# Design review: a nanobody against a Pararhizobium YezG family immunity protein

Target, an immunity protein of the YezG family from Pararhizobium: MATLDSPAEIYNHVFDALLMLPEGDWLEIHLHADVDDGSVGLTADYRTNTDSTENLDVRKLDHSVSKAIRDLRRIMAGSTGKEWTKAHFLLKRSGEYSVHFD

Starting nanobody (VHH), numbered sequentially along the chain like the target: QVQLVEYGGGSVQAGGYLRLSCVASGSGLFIRTMGWYRQAPGKERELVASITSGGSTNYADSVKGRFTISRDNAKNTVYLQMNSLKPEDTAVYYCAAALGFRSSFDYWGQGTQVTVSS

This is the structural model for those sequences.
């Protein structure tokens, strides 16, 4: 795995990995990350066209995803001075995405 | 809405080279696969090369060893380095993009002309 050194590269890596988790049709995929100095906690789900929400098994994600998210936190702390502890990645079927930090 | 703009087309002598680029406009867009198609007069549009955000590539047999596709994910830009050009490579080259996990190319550029003279 090449070193990811920009937010855009990290976002692409995370979304590329998330696409592999749903087993059916989906409209939105959500990943929630809780990050501290020693760990990354992840949960994920997806939404369908029938307005249902299905949990995703994040244990199937490659370990590089957690590393990428910690790297993102470091990069953003260096550039903005802020150390968020929560991130919410949203990917729509259209390819539109958003990432929110707390 | 994805908009694709191609750059770098032109005329060159056989044996020469060109580099095409294509920029996908918009913020907050995840584009899983980008690629290049070409269409010569009287022929069907054909895949030349494609590349995923993860770096996996695919090439038409007719261009293997001569063309190289690459991608800058930070800029949503795909490149096609075309070496050892032949008159048979003359065509309009179209950039294409597929969003999400679905593999169908749903977004297309206007195309850029490549002309290779003998």
């Amino acid at each position: 795995m090449a070193t990811l050194d920009s937010p855009a590269e990290i976002y692409n890596h995370v979304f590329d990995a998330l696409l592999m988790l749903p087993e059916g049709d989906w409209l939105e995929i959500h990943l929630h990350a809780d990050v501290d100095d020693g760990s990354v906690g992840l949960t994920a789900d997806y939404r369908t066209n029938t307005d249902s929400t299905e949990n995703l098994d994040v244990r199937k994600l490659d370990h590089s995803v957690s590393k990428a998210i910690r790297d993102l936190r470091r990069i953003m702390a260096g550039s903005t001075g802020k150390e968020w502890t929560k991130a919410h990645f949203l990917l729509k079927r259209s390819g539109e995405y958003s990432v929110h930090f707390d | 809405q994805v908009q694709l703009v191609e750059y770098g087309g032109g005329s060159v002598q056989a044996g020469g080279y060109l580099r095409l680029s294509c920029v996908a406009s918009g913020s907050g867009l995840f584009i899983r696969t980008m690629g290049w198609y070409r269409q010569a007069p009287g022929k069907e549009r054909e895949l030349v090369a494609s590349i995923t955000s993860g770096g996996s590539t695919n090439y038409a047999d007719s261009v293997k060893g001569r063309f190289t596709i690459s991608r800058d994910n930070a800029k949503n830009t795909v490149y096609l380095q075309m070496n050892s050009l032949k008159p048979e490579d003359t065509a309009v080259y179209y950039c294409a993009a597929a969003l999400g996990f679905r593999s169908s190319f749903d977004y297309w550029g206007q195309g850029t002309q490549v002309t290779v003279s003998s």

All structures and binding effects here are predictions from computer-generated interfaces, and none has been measured.

## CDR1 and CDR3

G28I/F30W in the binder's CDR1 is set against the starting design, and the predicted advantage goes to the start. Both side chains grow, but neither design settles into a reliable position on the target, so contacts cannot explain the difference.

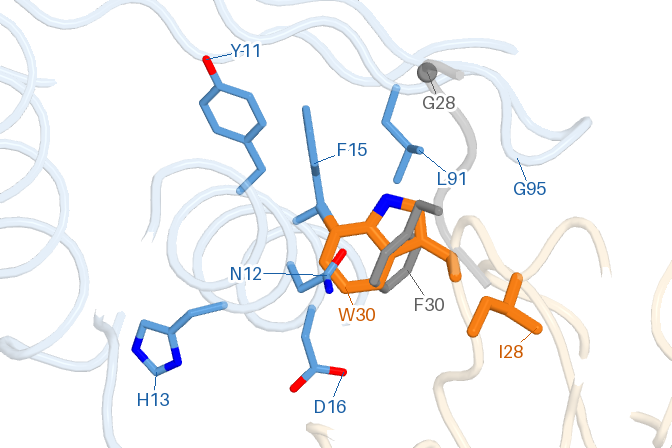
G28I/F30W with target N12, F15, D16 and L91; in close-ups, old side chains are gray, new ones orange and target residues blue. In every panel, a dashed line is a polar contact in that particular model; some don't hold up in repeat predictions, and the text doesn't count them.

Once G28I is made alone, the predicted interaction is also undermined. Placement remains uncertain, but replacing this flexible glycine with a branched side chain is evidently unfavorable even without the tryptophan.

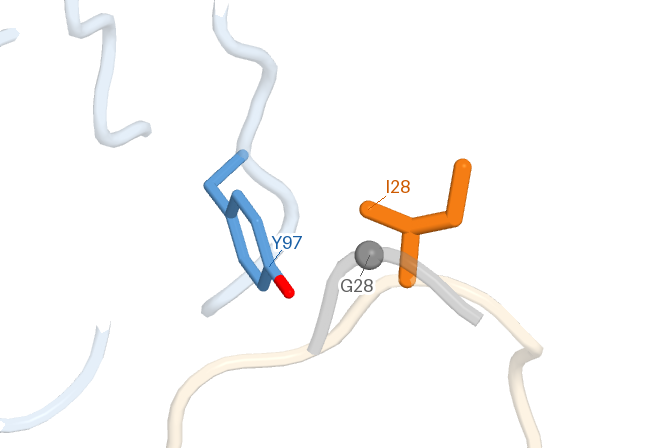
G28I with target Y97.

If the binder undergoes F101R/R102D in CDR3, its complex is expected to form more readily. A well-defined binding mode now appears. Binder R101 rests against target M20 at the end of a helix and hydrogen-bonds to its backbone, which phenylalanine's side chain cannot do, while D102 makes no lasting contact. The new contacts point to R101, although this pair cannot separate the two effects. Both mutations are carried forward.

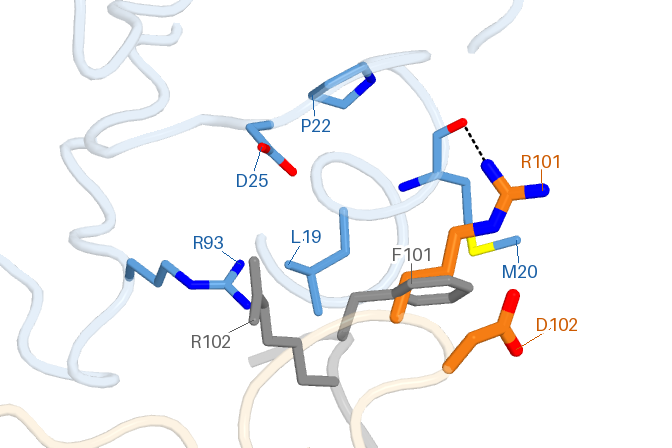
F101R/R102D with target L19, M20, P22, D25 and R93.

## CDR1 and its CDR2 neighbor

R32Q loses to the best design so far in predicted binding. Binder R32 forms a salt bridge with target D16 and lies against L19 on the same helix. With neutral glutamine, the binder can no longer be placed reliably, suggesting that the charge pair helps hold this orientation.

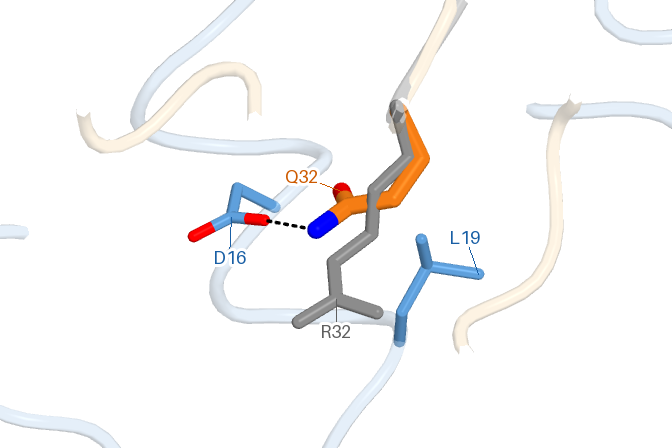
R32Q with target D16 and L19.

With G28S/F30P, the modelled interaction is badly weakened. Binder G28 and F30 make backbone hydrogen bonds to target Y97 and G95 along a strand, and the F30 ring nestles among target N12, F15, D16 and L91. The variant has no dependable binding mode. Proline lacks both the ring's reach and a backbone NH, making it a plausible culprit, but serine may contribute.

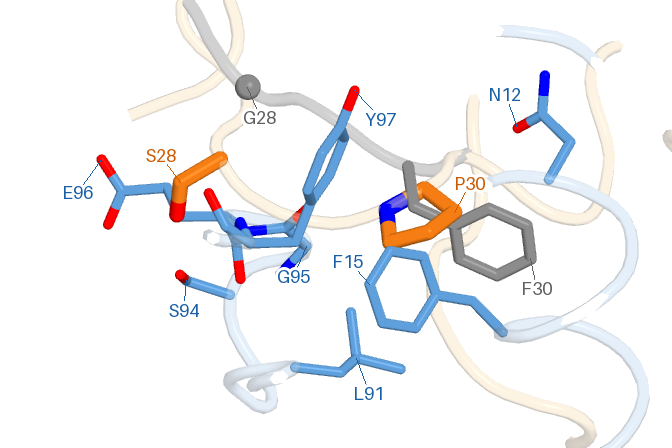
G28S/F30P, overlaid on the earlier pose, with target F15, L91, G95 and Y97.

After L29Y/R32E, the complex is expected to form about as readily as before. The binder shifts, and Y29 touches target E96 where L29 touched G95. Binder E32 only grazes target L19 and loses the salt bridge to D16, whose charge it now shares. Binder F30 also leaves target N12, and R101 no longer rests against M20.

The framework seems to compensate: binder N73 meets and hydrogen-bonds to target D16, and the backbone of binder A74 bonds to target N12. R32 is therefore dispensable in this other arrangement, but the tie brings no gain and neither mutation is kept.

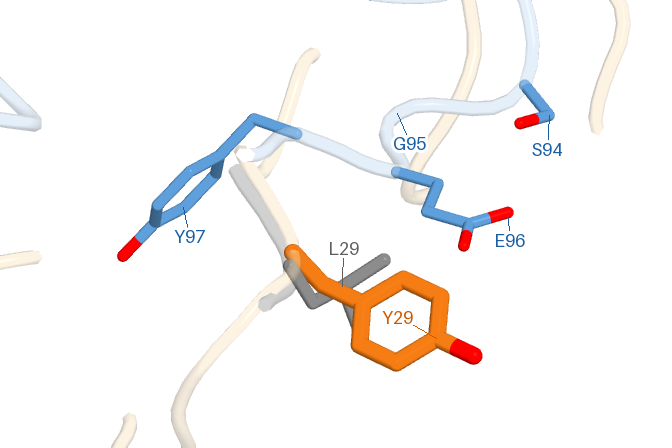
L29Y from L29Y/R32E, with target G95, E96 and Y97.

G28A/G54N against the best design so far gives the predicted advantage to the variant. Binder A28 retains the backbone hydrogen bond to target Y97 and adds a methyl group against that residue. In CDR2, N54 just brushes target D16, where glycine had no steady contact. Alanine may add a little buried surface and steady the loop, though neither mutation is tested alone. Both are carried forward.

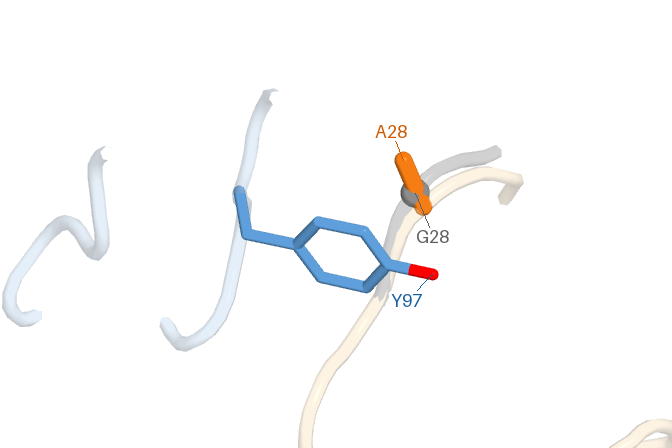
G28A from G28A/G54N, with target Y97.

Once F30Q is made, the predicted interaction is severely undermined, and the binder's position becomes uncertain. Glutamine could still offer a backbone hydrogen bond to target G95, but it is a poor substitute for a flat, nonpolar ring against target F15 and L91. The side chain itself appears to matter here.

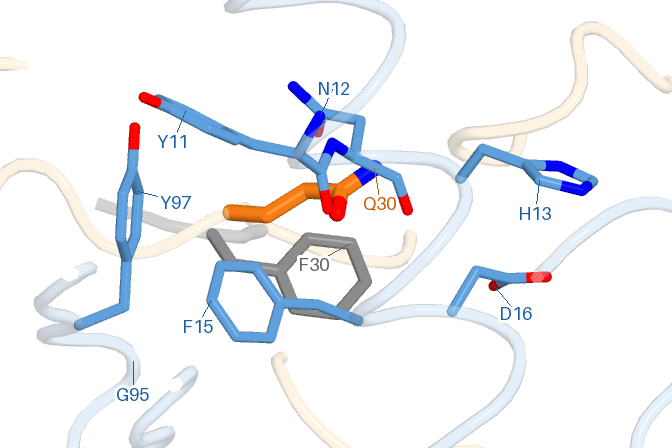
F30Q, overlaid on the earlier pose, with target N12, F15, D16 and G95.

## The target's R93–G95 turn and helix face

If the binder undergoes L99I in CDR3, the complex is predicted to form much more readily. Leucine touches only target S94, whereas isoleucine spreads across R93, S94 and G95. Binder Y107 gains a hydrogen bond to the S94 backbone, while binder N73 loses one to target E9. The two side chains are isomers, so shape is the likely cause: branching closer to the backbone seems to fit this turn better. L99I is carried forward.

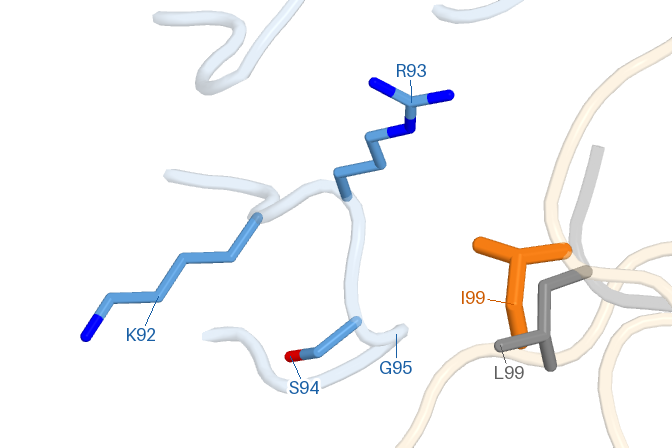
L99I with target R93, S94 and G95.

F30R falls far behind the best design so far in modelled binding. Arginine keeps the backbone bond to target G95, touches F15 and Y97, hydrogen-bonds to N12 and forms a salt bridge with D16. Binder S53 also gains a bond to target N12. However, the contact with target L91 disappears, and binder R32 loses its own salt bridge to D16. The charge pair has merely changed hands, and the new polar contacts probably cannot repay the loss of a sheltered aromatic ring.

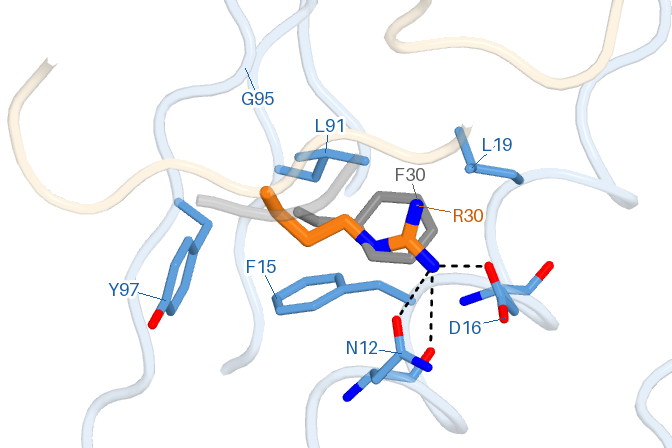
F30R with target N12, F15, D16, L91 and Y97.

With A28D/I99F, the predicted interaction is greatly weakened. Binder D28 preserves alanine's contacts with target Y97. F99 still touches target S94 and G95 but misses R93, and binder Y107 loses its bond to the S94 backbone. The visible damage is at the turn, although the pair leaves the cost of aspartate unknown.

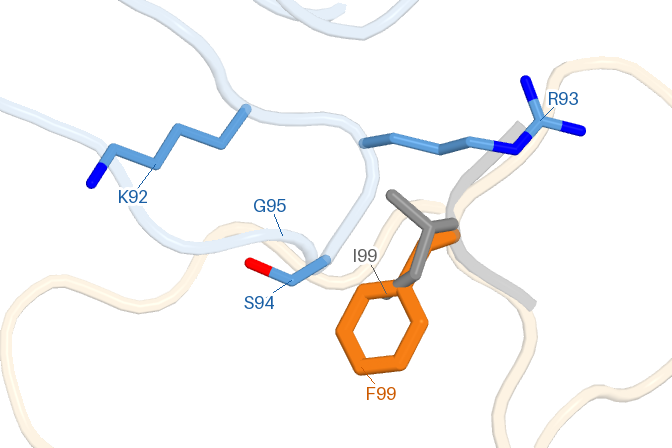
I99F from A28D/I99F, with target R93, S94 and G95.

## Across the three CDRs

After L29M/S53Y, the complex is expected to form far less readily. In the best design so far, binder L29 leans on target E96 and binder S53 hydrogen-bonds to target D16. The variant cannot be positioned with confidence. Tyrosine would move the hydroxyl well beyond serine's reach, and methionine changes the shape presented to the strand, so either could be responsible.

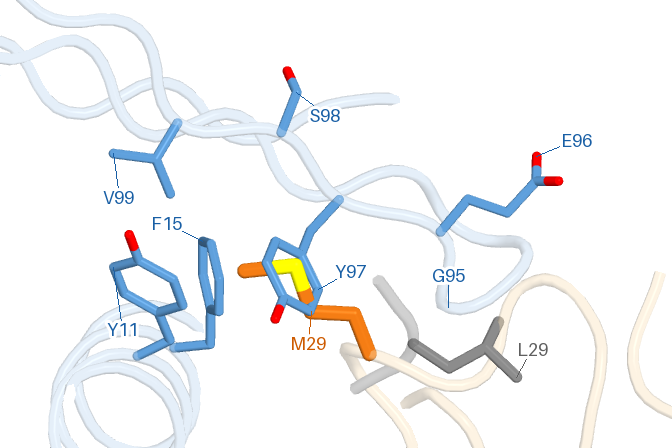
L29M from L29M/S53Y, overlaid on the earlier pose, with target G95, E96 and Y97.

R101F, which restores the starting residue, leaves the predicted advantage firmly with the best design so far. Binder R101 lies over target L19 and M20 and hydrogen-bonds to the backbone of M20 and P22. Phenylalanine instead sits among target L19, W26 and R93, bonding to R93 through its own backbone.

The binder shifts as a result. Its A74 reaches target E9, but R32 loses target D16 and L19, and I99 loses S94. This single mutation supports a role for arginine itself, probably because its positive tip suits the backbone carbonyls exposed where the helix ends.

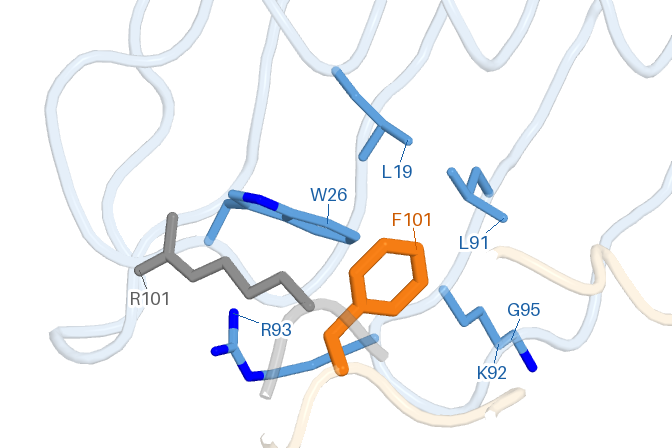
R101F, with the old binder overlaid on the new pose, and target L19, W26 and R93.

Once L29F is made, the modelled interaction is sharply undermined. Leucine's contact with target E96 gives way to an uncertain placement of the whole binder. A rigid ring may suit this arrangement poorly; tyrosine was tolerated here, but alongside R32E, in an earlier design and with a shifted binder.

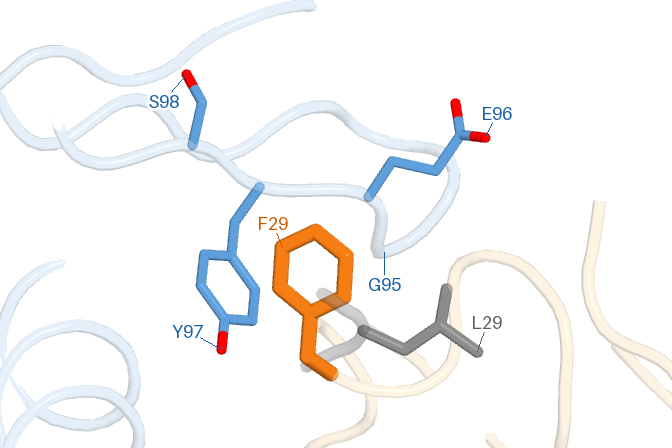
L29F, overlaid on the earlier pose, with target G95, E96 and Y97.

If the binder undergoes L29N, the complex is again predicted to form far less readily, with no reliable binding mode. Asparagine is close to leucine in size but polar, so bulk alone cannot account for this position's sensitivity. Leucine may help shape CDR1, since its modest contact with target E96 hardly explains such large losses.

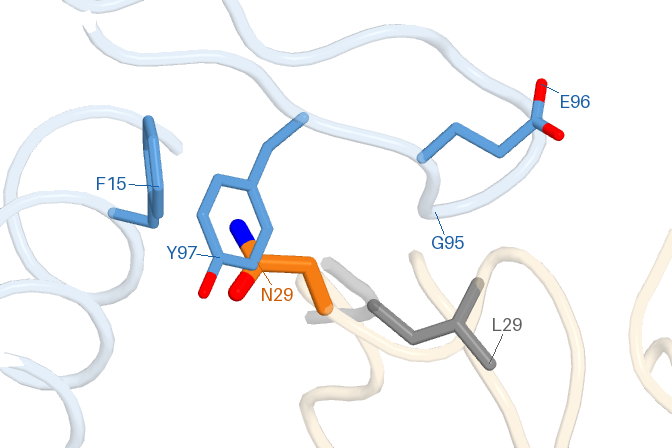
L29N, overlaid on the earlier pose, with target F15, E96 and Y97.

G100R in CDR3 trails the best design so far in predicted binding. Glycine only skims target L19, while arginine forms a salt bridge with target D25 and lies against W26. Next door, however, binder R101 loses its hydrogen bonds to the backbone of target M20 and P22. The new side chain seems to win its contacts at the expense of a more valuable neighbor.

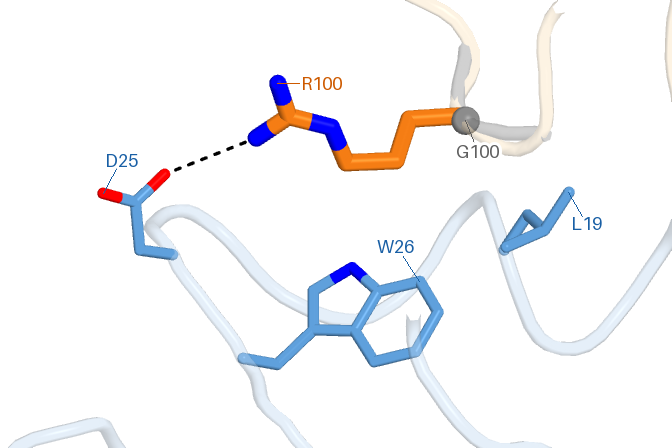
G100R with target L19, D25 and W26.

With I99F alone, the predicted interaction is much weaker. As in A28D/I99F, the ring keeps target S94 and G95 but loses R93, and binder Y107 no longer bonds to the S94 backbone. Phenylalanine is thus enough to cause a large loss without A28D. The turn appears to reward a close fit more than extra hydrophobic bulk.

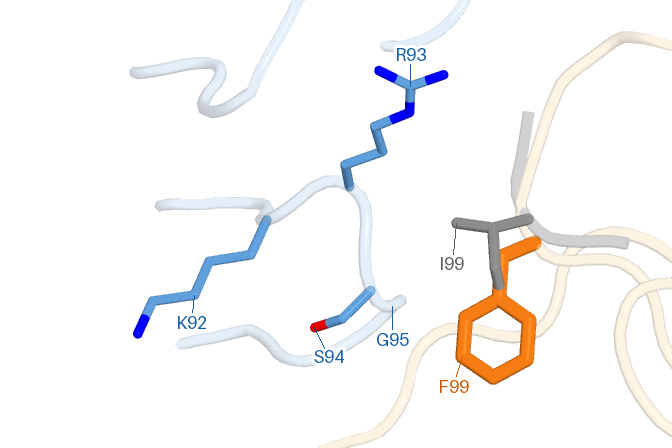
I99F with target R93, S94 and G95.

After A28V/G100V, the complex is expected to form much less readily, and the binder's placement is lost. Branched side chains replace both the alanine against target Y97 and the glycine beside target L19. Crowding or backbone strain at either site would be consistent with G28I and G100R, but the blame cannot be divided.

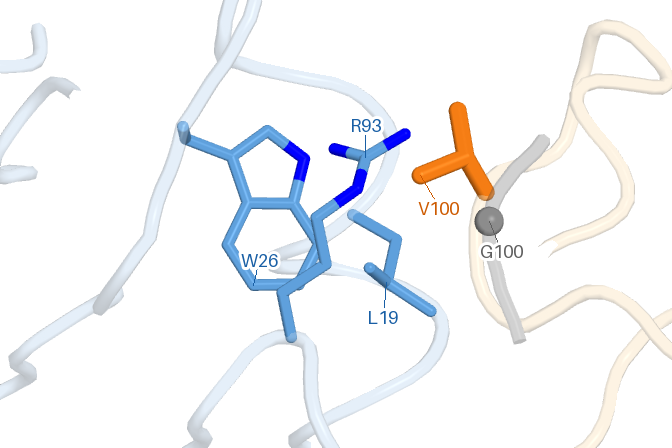
G100V from A28V/G100V, with target L19, W26 and R93.

## The complete interface

The best design overall carries G28A/G54N/L99I/F101R/R102D. It is predicted to bind far better than the start, with a confidently modelled interface.

Final sequence: QVQLVEYGGGSVQAGGYLRLSCVASGSALFIRTMGWYRQAPGKERELVASITSNGSTNYADSVKGRFTISRDNAKNTVYLQMNSLKPEDTAVYYCAAAIGRDSSFDYWGQGTQVTVSS

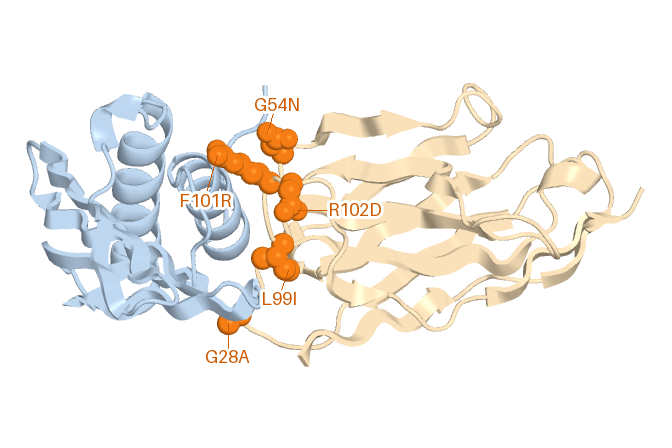
The final complex, with the target in pale blue, the binder in pale orange and side chains that differ from the start as orange spheres.

The predictions favor a binder that spans the target's N12–M20 helix face and its R93–Y97 turn and strand. In CDR1, they favor phenylalanine at 30 against target F15 and L91, leucine at 29 and a small residue such as alanine at 28, with backbone bonds to target G95 and Y97. In this orientation, target D16 pairs with binder R32 and S53, while framework N73 rests on target N12.

In CDR3, the preferred arrangement is isoleucine at 99 against the turn, Y107 bonding to the target's S94 backbone, glycine at 100 and arginine at 101 reaching the backbone of target M20 and P22. Binder N54 and D102 arrived in favorable pairs, and their individual worth is unknown.

The predictions disfavor polar replacements at binder position 30, phenylalanine at 29, 99 or 101, asparagine at 29, glutamine at 32 and probably branched side chains at 28. They also argue against new salt bridges that displace the existing contacts of binder R32 or R101.